Tuning a nanobody against a bacterial exoribonuclease-like domain

The target, a bacterial 3'-5' exoribonuclease Rv2179c-like domain-containing protein: MKNIMLDIETLGSSSNAAIISIGAVYFDKQGLGREFYRNIDFDSSLLAGGTVCGETLKWWFQQNEYARSSLLTNQKPLRDVLIEFREFCAPDAKVWGNGVGFDNTILASAYKRLYMNTPWAFYNDRCYRTIKNLFSDIELERLGIHHNALDDAKSQANHLIAIANQYGVEL

The starting nanobody: QVQLQESGGGLVQAGGSLRLSCAASGSTSIINEMGWYRQAPGKQRELVAVIEVTLIIYADSVKGRFTISRDNAKNTVYLQMDSLRPEDTAVYYCNAVRYKYFEKSYWGQGTQVTVSS

Residues are numbered sequentially along each chain, not by an antibody scheme. All structures and binding changes here are computed by a model, not measured.

The site includes the target's acidic D7 and E9, its aromatic W59, W60 and F102, a backbone stretch at G99 to G101, and a helix bearing R129 and T130. The binder's CDR3 reaches the acidic and aromatic residues, while CDR2 lies against the backbone stretch, C127 and T130. Each candidate is made from the running best and compared with it.

Introduced into the binder, E33A, E52D and F102H give a much improved predicted affinity. CDR1 position 33 has no steady contact before or after. In CDR2, the shorter D52 keeps its hydrogen bonds to the backbone of target V100 and G101, and in CDR3, H102 packs against target E55 and W59 as phenylalanine did. Binder L47 and V50 gain contact with target L134 and T130, while hydrogen bonds to target G101 and S13 are lost elsewhere. No single substitution can be credited, and all three are carried forward.

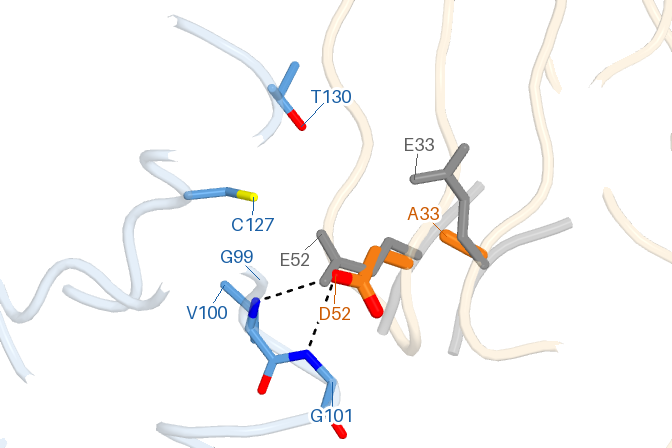
E52D and E33A near target G99 to G101, C127 and T130, with old side chains gray, new ones orange and target residues blue. Throughout, dashed lines are the polar contacts of just the one model drawn; only those that persist from model to model count as bonds in the text.

A59M with K100Y appears, in the model, to impair binding severely, leaving no reliable pose. A59 in CDR2 only grazed target L134, but K100 in CDR3 formed salt bridges with target D7 and E9 and a hydrogen bond to the I8 backbone. Tyrosine cannot supply that positive charge, a plausible cause, though methionine may contribute.

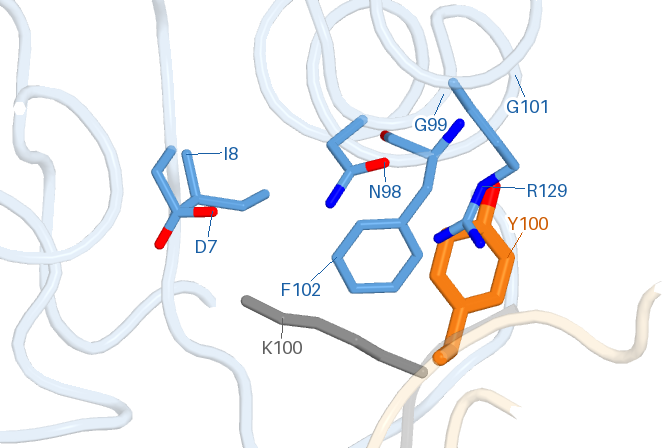
K100Y with target D7, I8, F102 and R129.

Relative to the running best, I57T is predicted to favor complex formation. This CDR2 position rests on target T130 before and after, and binder L55 gains contact with target R126. Threonine keeps isoleucine's branched shape while being smaller and more polar, which may suit a polar neighbor. It joins the running best.

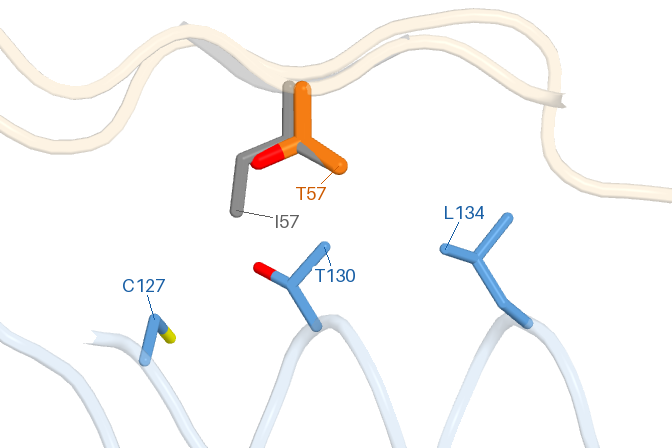
I57T with target C127, T130 and L134.

When V53A is applied, modelled binding should persist about unchanged. Valine at this CDR2 position only brushes target G101 and T105, and alanine brushes these and V100, so the extra methyl groups seem to contribute little. The running best keeps valine.

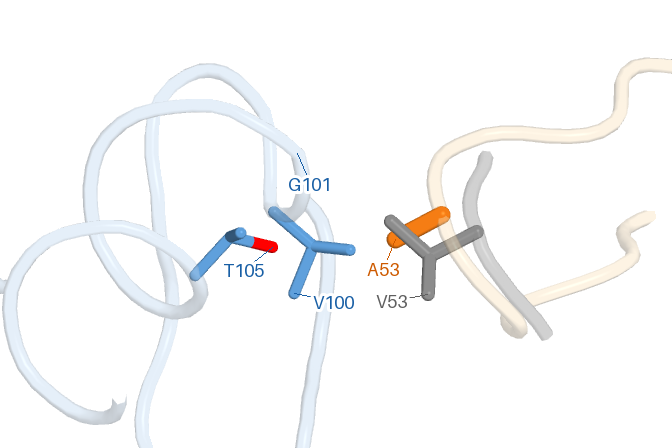
V53A with target V100, G101 and T105.

For R98F with Y99S, both in CDR3, the predicted interface is far worse than that of the running best, and the binder cannot be placed with confidence. R98 had no steady contact, whereas Y99 lay against target G99, G101, F102 and R129. Serine would give up most of that surface, making it the likelier culprit.

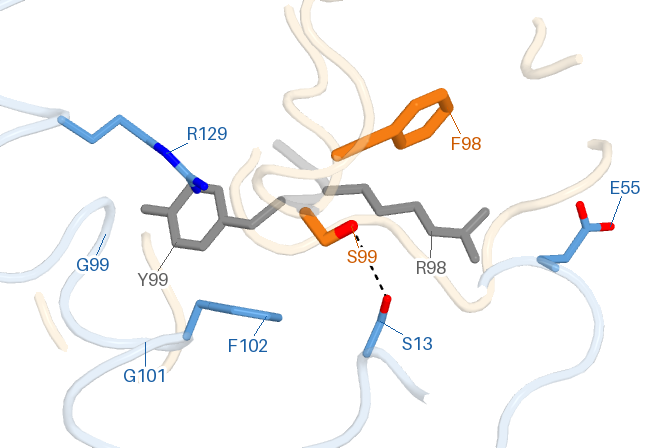
Y99S and R98F with target S13, E55, G99, G101, F102 and R129.

Introduced together, V53A and R98L give an improved predicted affinity. A53 stays marginal, and L98 only skims target R129, but the surrounding contacts rearrange. Binder N32 now hydrogen bonds to R129, D52 forms a salt bridge with it and V97 packs against it, while binder Y99 leaves target G99, G101 and R129. Since V53A alone was neutral, R98L probably drives the gain, perhaps by removing a positive charge near the target's arginine. Both are carried forward.

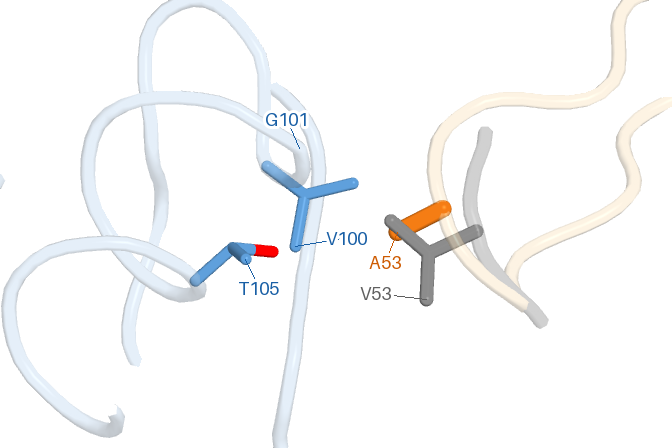
V53A with target V100, G101 and T105.

The combination of L55Q, L98R and Y101H appears to impair predicted binding greatly, with no dependable pose. Binder L55 packed against target V100, R126 and C127, and glutamine is more polar. Arginine restores the charge near target R129. Binder Y101 hydrogen bonded to target E9 and the T10 backbone and nestled against T56, W59 and W60, a span histidine may be too short to cover. Any of these could be responsible.

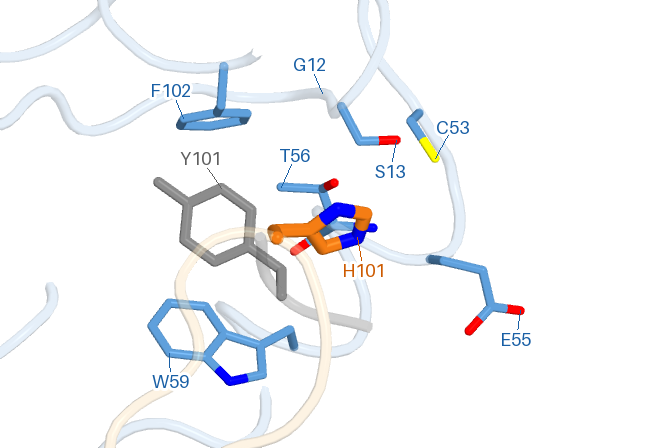
Y101H with target S13, E55, T56, W59 and F102.

Relative to the running best, N32W, A33E and D52Y are predicted to strongly disfavor complex formation, and no convincing pose emerges. Binder N32 and D52 both engaged the target's G101 backbone and R129. Large rings would probably disrupt this compact polar network, and tyrosine forfeits the salt bridge. The effect of glutamate at position 33, which only grazed R129 as alanine, cannot be separated.

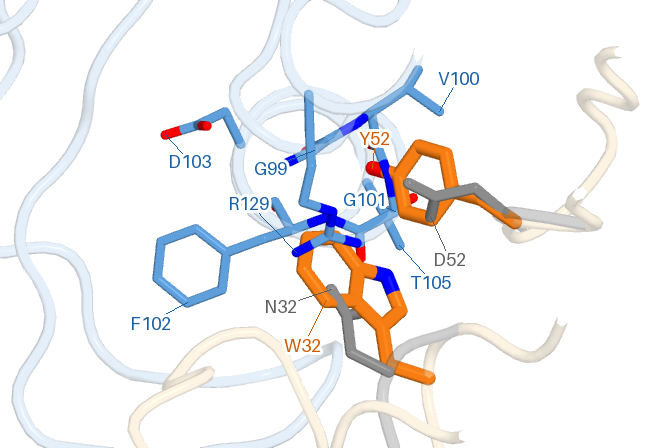
D52Y and N32W laid onto the earlier design's pose, with target G99 to D103 and R129.

When N32I, V50L and K100T are applied, modelled binding should weaken sharply, and the binder's placement becomes uncertain. Isoleucine cannot make the side-chain hydrogen bonds of N32, and leucine changes the shape that V50 presented to target T130. Threonine, like tyrosine before it, leaves target D7 and E9 without their positive partner, though the blame may be shared.

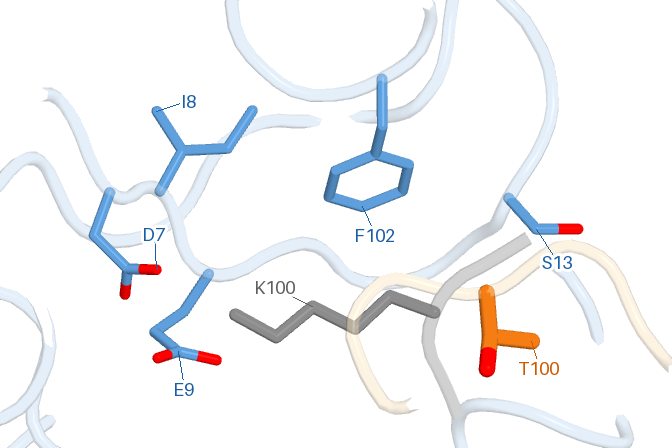
K100T with target D7, I8, E9, S13 and F102.

For D52W with L55W, the predicted interface is far worse than that of the running best, with no settled pose. Both CDR2 residues sat against target V100, where two tryptophans probably lack room. The salt bridge from binder D52 to target R129 is also no longer possible.

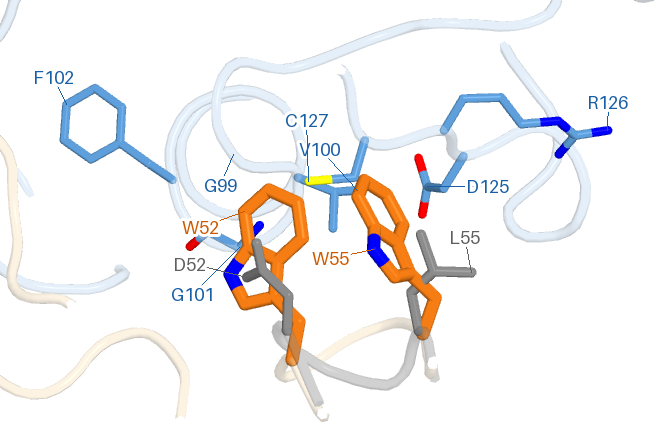
D52W and L55W laid onto the earlier design's pose, with target G99 to F102 and D125 to C127.

Introduced on its own, L55F gives a severely compromised predicted affinity and no trustworthy pose. Leucine fitted against target V100, R126 and C127. Phenylalanine is also hydrophobic, so its larger, flat shape is the likely problem. With the glutamine and tryptophan candidates, this suggests that both size and nonpolar character matter here.

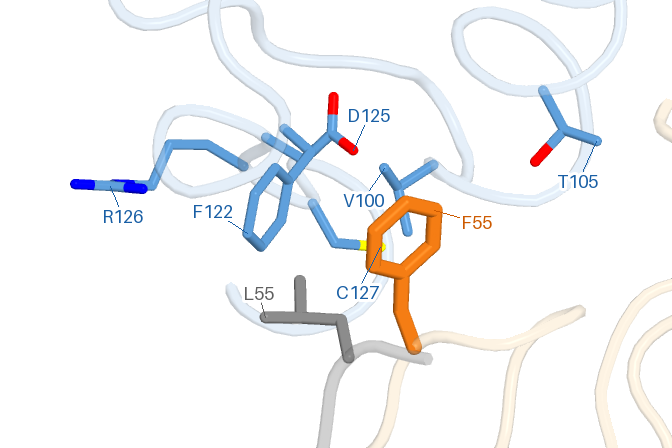
L55F with target V100, F122 and D125 to C127.

The CDR3 set V97I, Y99H and Y101W appears to impair modelled binding greatly, and the complex is not confidently predicted. Isoleucine adds bulk where V97 met target R129. Histidine shrinks the ring at position 99, which in the running best lies against target S13, S14 and F102. Tryptophan lacks the hydroxyl with which binder Y101 presumably reached target E9. These conservative-looking changes cannot be judged individually.

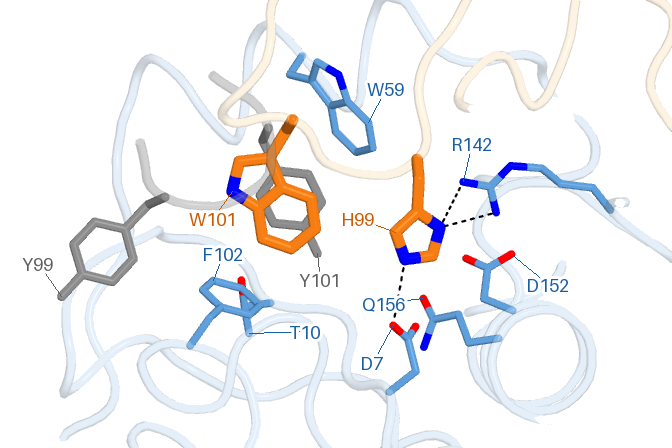
Y101W and Y99H with target D7, T10, W59 and F102.

Relative to the running best, N32L, A53Q and Y101L are expected to strongly disfavor complex formation, leaving the pose unresolved. Leucine removes the polar group that binder N32 offered target G101 and R129, and glutamine enlarges a marginal position near target T105. At binder position 101, leucine offers neither a hydroxyl for target E9 nor a ring for W59 and W60, so several losses may add up.

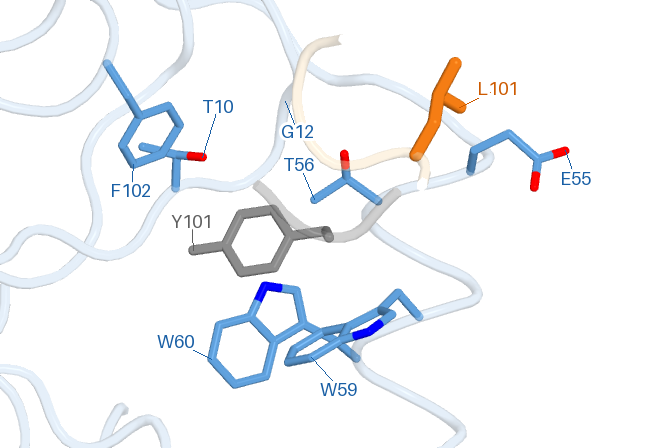
Y101L laid onto the earlier design's pose, with target T10, T56, W59 and W60.

When H102F is applied, predicted binding should remain about the same. The binder's histidine hydrogen bonds to target S13 and packs against E55, while phenylalanine packs against both. Either ring seems adequate, which hints that F102H was not the main source of the first candidate's gain. Histidine stays.

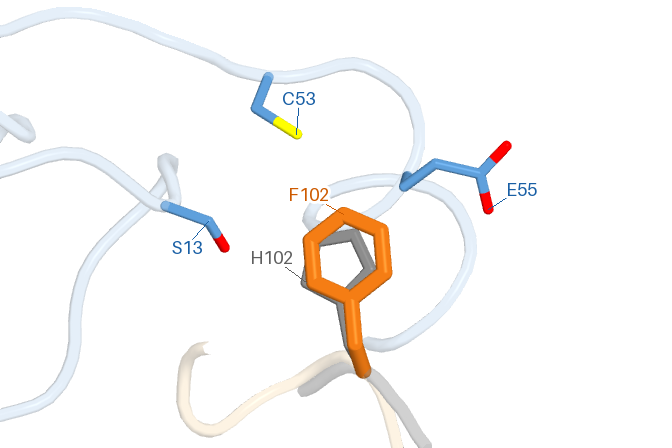
H102F with target S13, C53 and E55.

For T57N with Y99T, the predicted interface is far worse than that of the running best, and no reliable pose is found. Asparagine lacks the branched shape that both isoleucine and threonine set against target T130. Threonine at binder position 99 is probably too small to cover target S13, S14 and F102, though neither change is isolated.

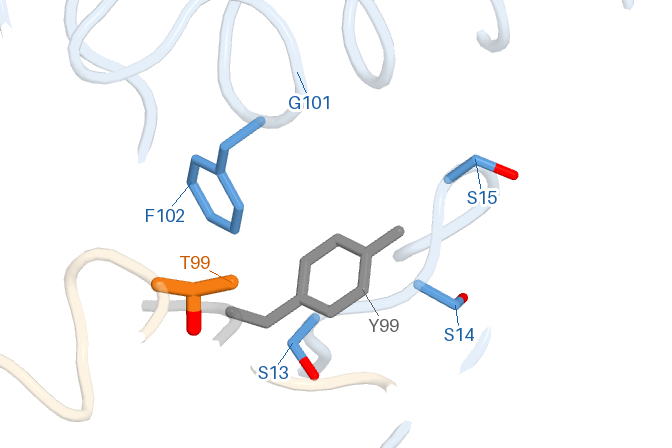
Y99T with target S13 to S15, G101 and F102.

Introduced into CDR3, Y99M and K100F give a heavily compromised predicted affinity, with the binder's position in doubt. Methionine trades the ring beside target F102 for a flexible chain. Phenylalanine might preserve the packing that binder K100 made on that residue, but cannot form its salt bridges to target D7 and E9.

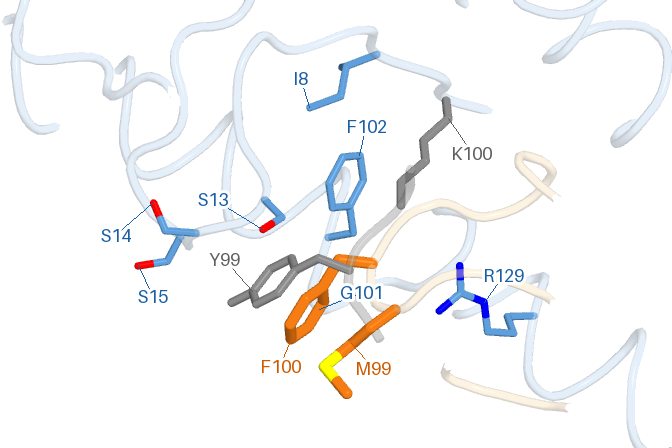
K100F and Y99M with target I8, S13 to S15, F102 and R129.

Y99L appears to impair predicted binding greatly, although a pose is retained. Leucine still packs against target S13 and F102 but no longer reaches S14. Elsewhere, binder Y101 gains contact with target F102, and binder L47 loses target N133. These modest shifts do not fully explain so large a drop, but this isolated substitution suggests that tyrosine's size and shape matter beyond hydrophobicity.

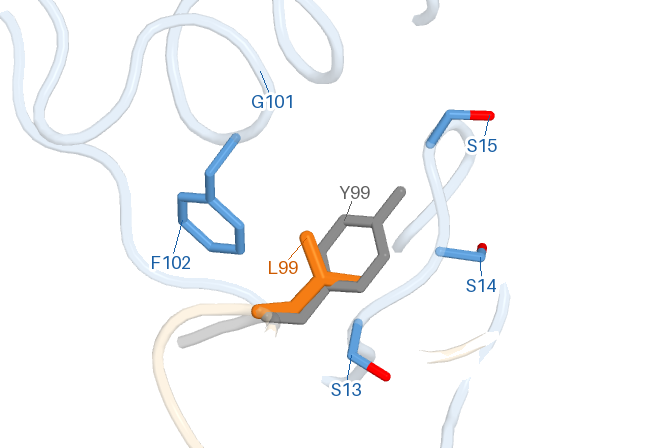
Y99L with target S13 to S15, G101 and F102.

The best design overall carries E33A, E52D, V53A, I57T, R98L and F102H. It is predicted to bind far better than the starting nanobody, with a confidently modelled interface.

Its sequence: QVQLQESGGGLVQAGGSLRLSCAASGSTSIINAMGWYRQAPGKQRELVAVIDATLITYADSVKGRFTISRDNAKNTVYLQMDSLRPEDTAVYYCNAVLYKYHEKSYWGQGTQVTVSS

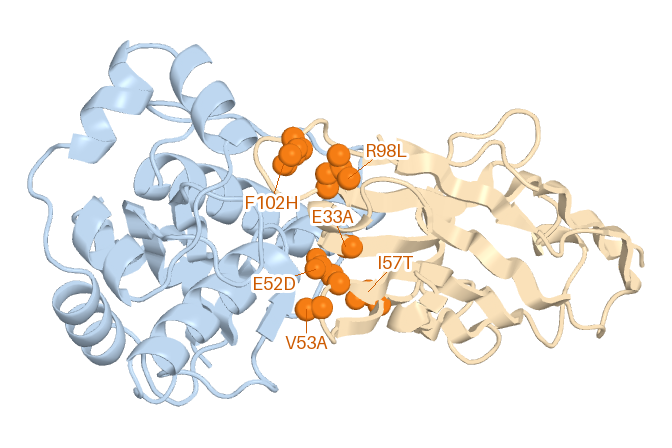
The final complex, with the target pale blue, the binder pale orange and side chains that differ from the start as orange spheres.

The predictions favor a binder whose CDR3 presents tyrosine, lysine and tyrosine at positions 99 to 101. Y99 covers target S13, S14 and F102, K100 pairs with target D7 and E9, and Y101 combines hydrogen bonding to target E9 and T10 with packing against W59 and W60. Around target R129 and the G101 backbone, they favor small polar partners, N32 and D52, with leucine rather than arginine at binder position 98. Compact side chains suit the neighboring surface: binder L55 against target V100, R126 and C127, and binder V50 and T57 against target T130. Framework Y37 and L47 extend the interface to target N133 and L134.

Binder position 53 accepts valine or alanine, and position 102 histidine or phenylalanine. The predictions argue against aromatic bulk at binder positions 32, 52 and 55, loss of the charge at 100, and replacement of either CDR3 tyrosine discussed above. That evidence is firmest for L55 and Y99, where single substitutions were tested, and the other cautions are inferred from combined changes.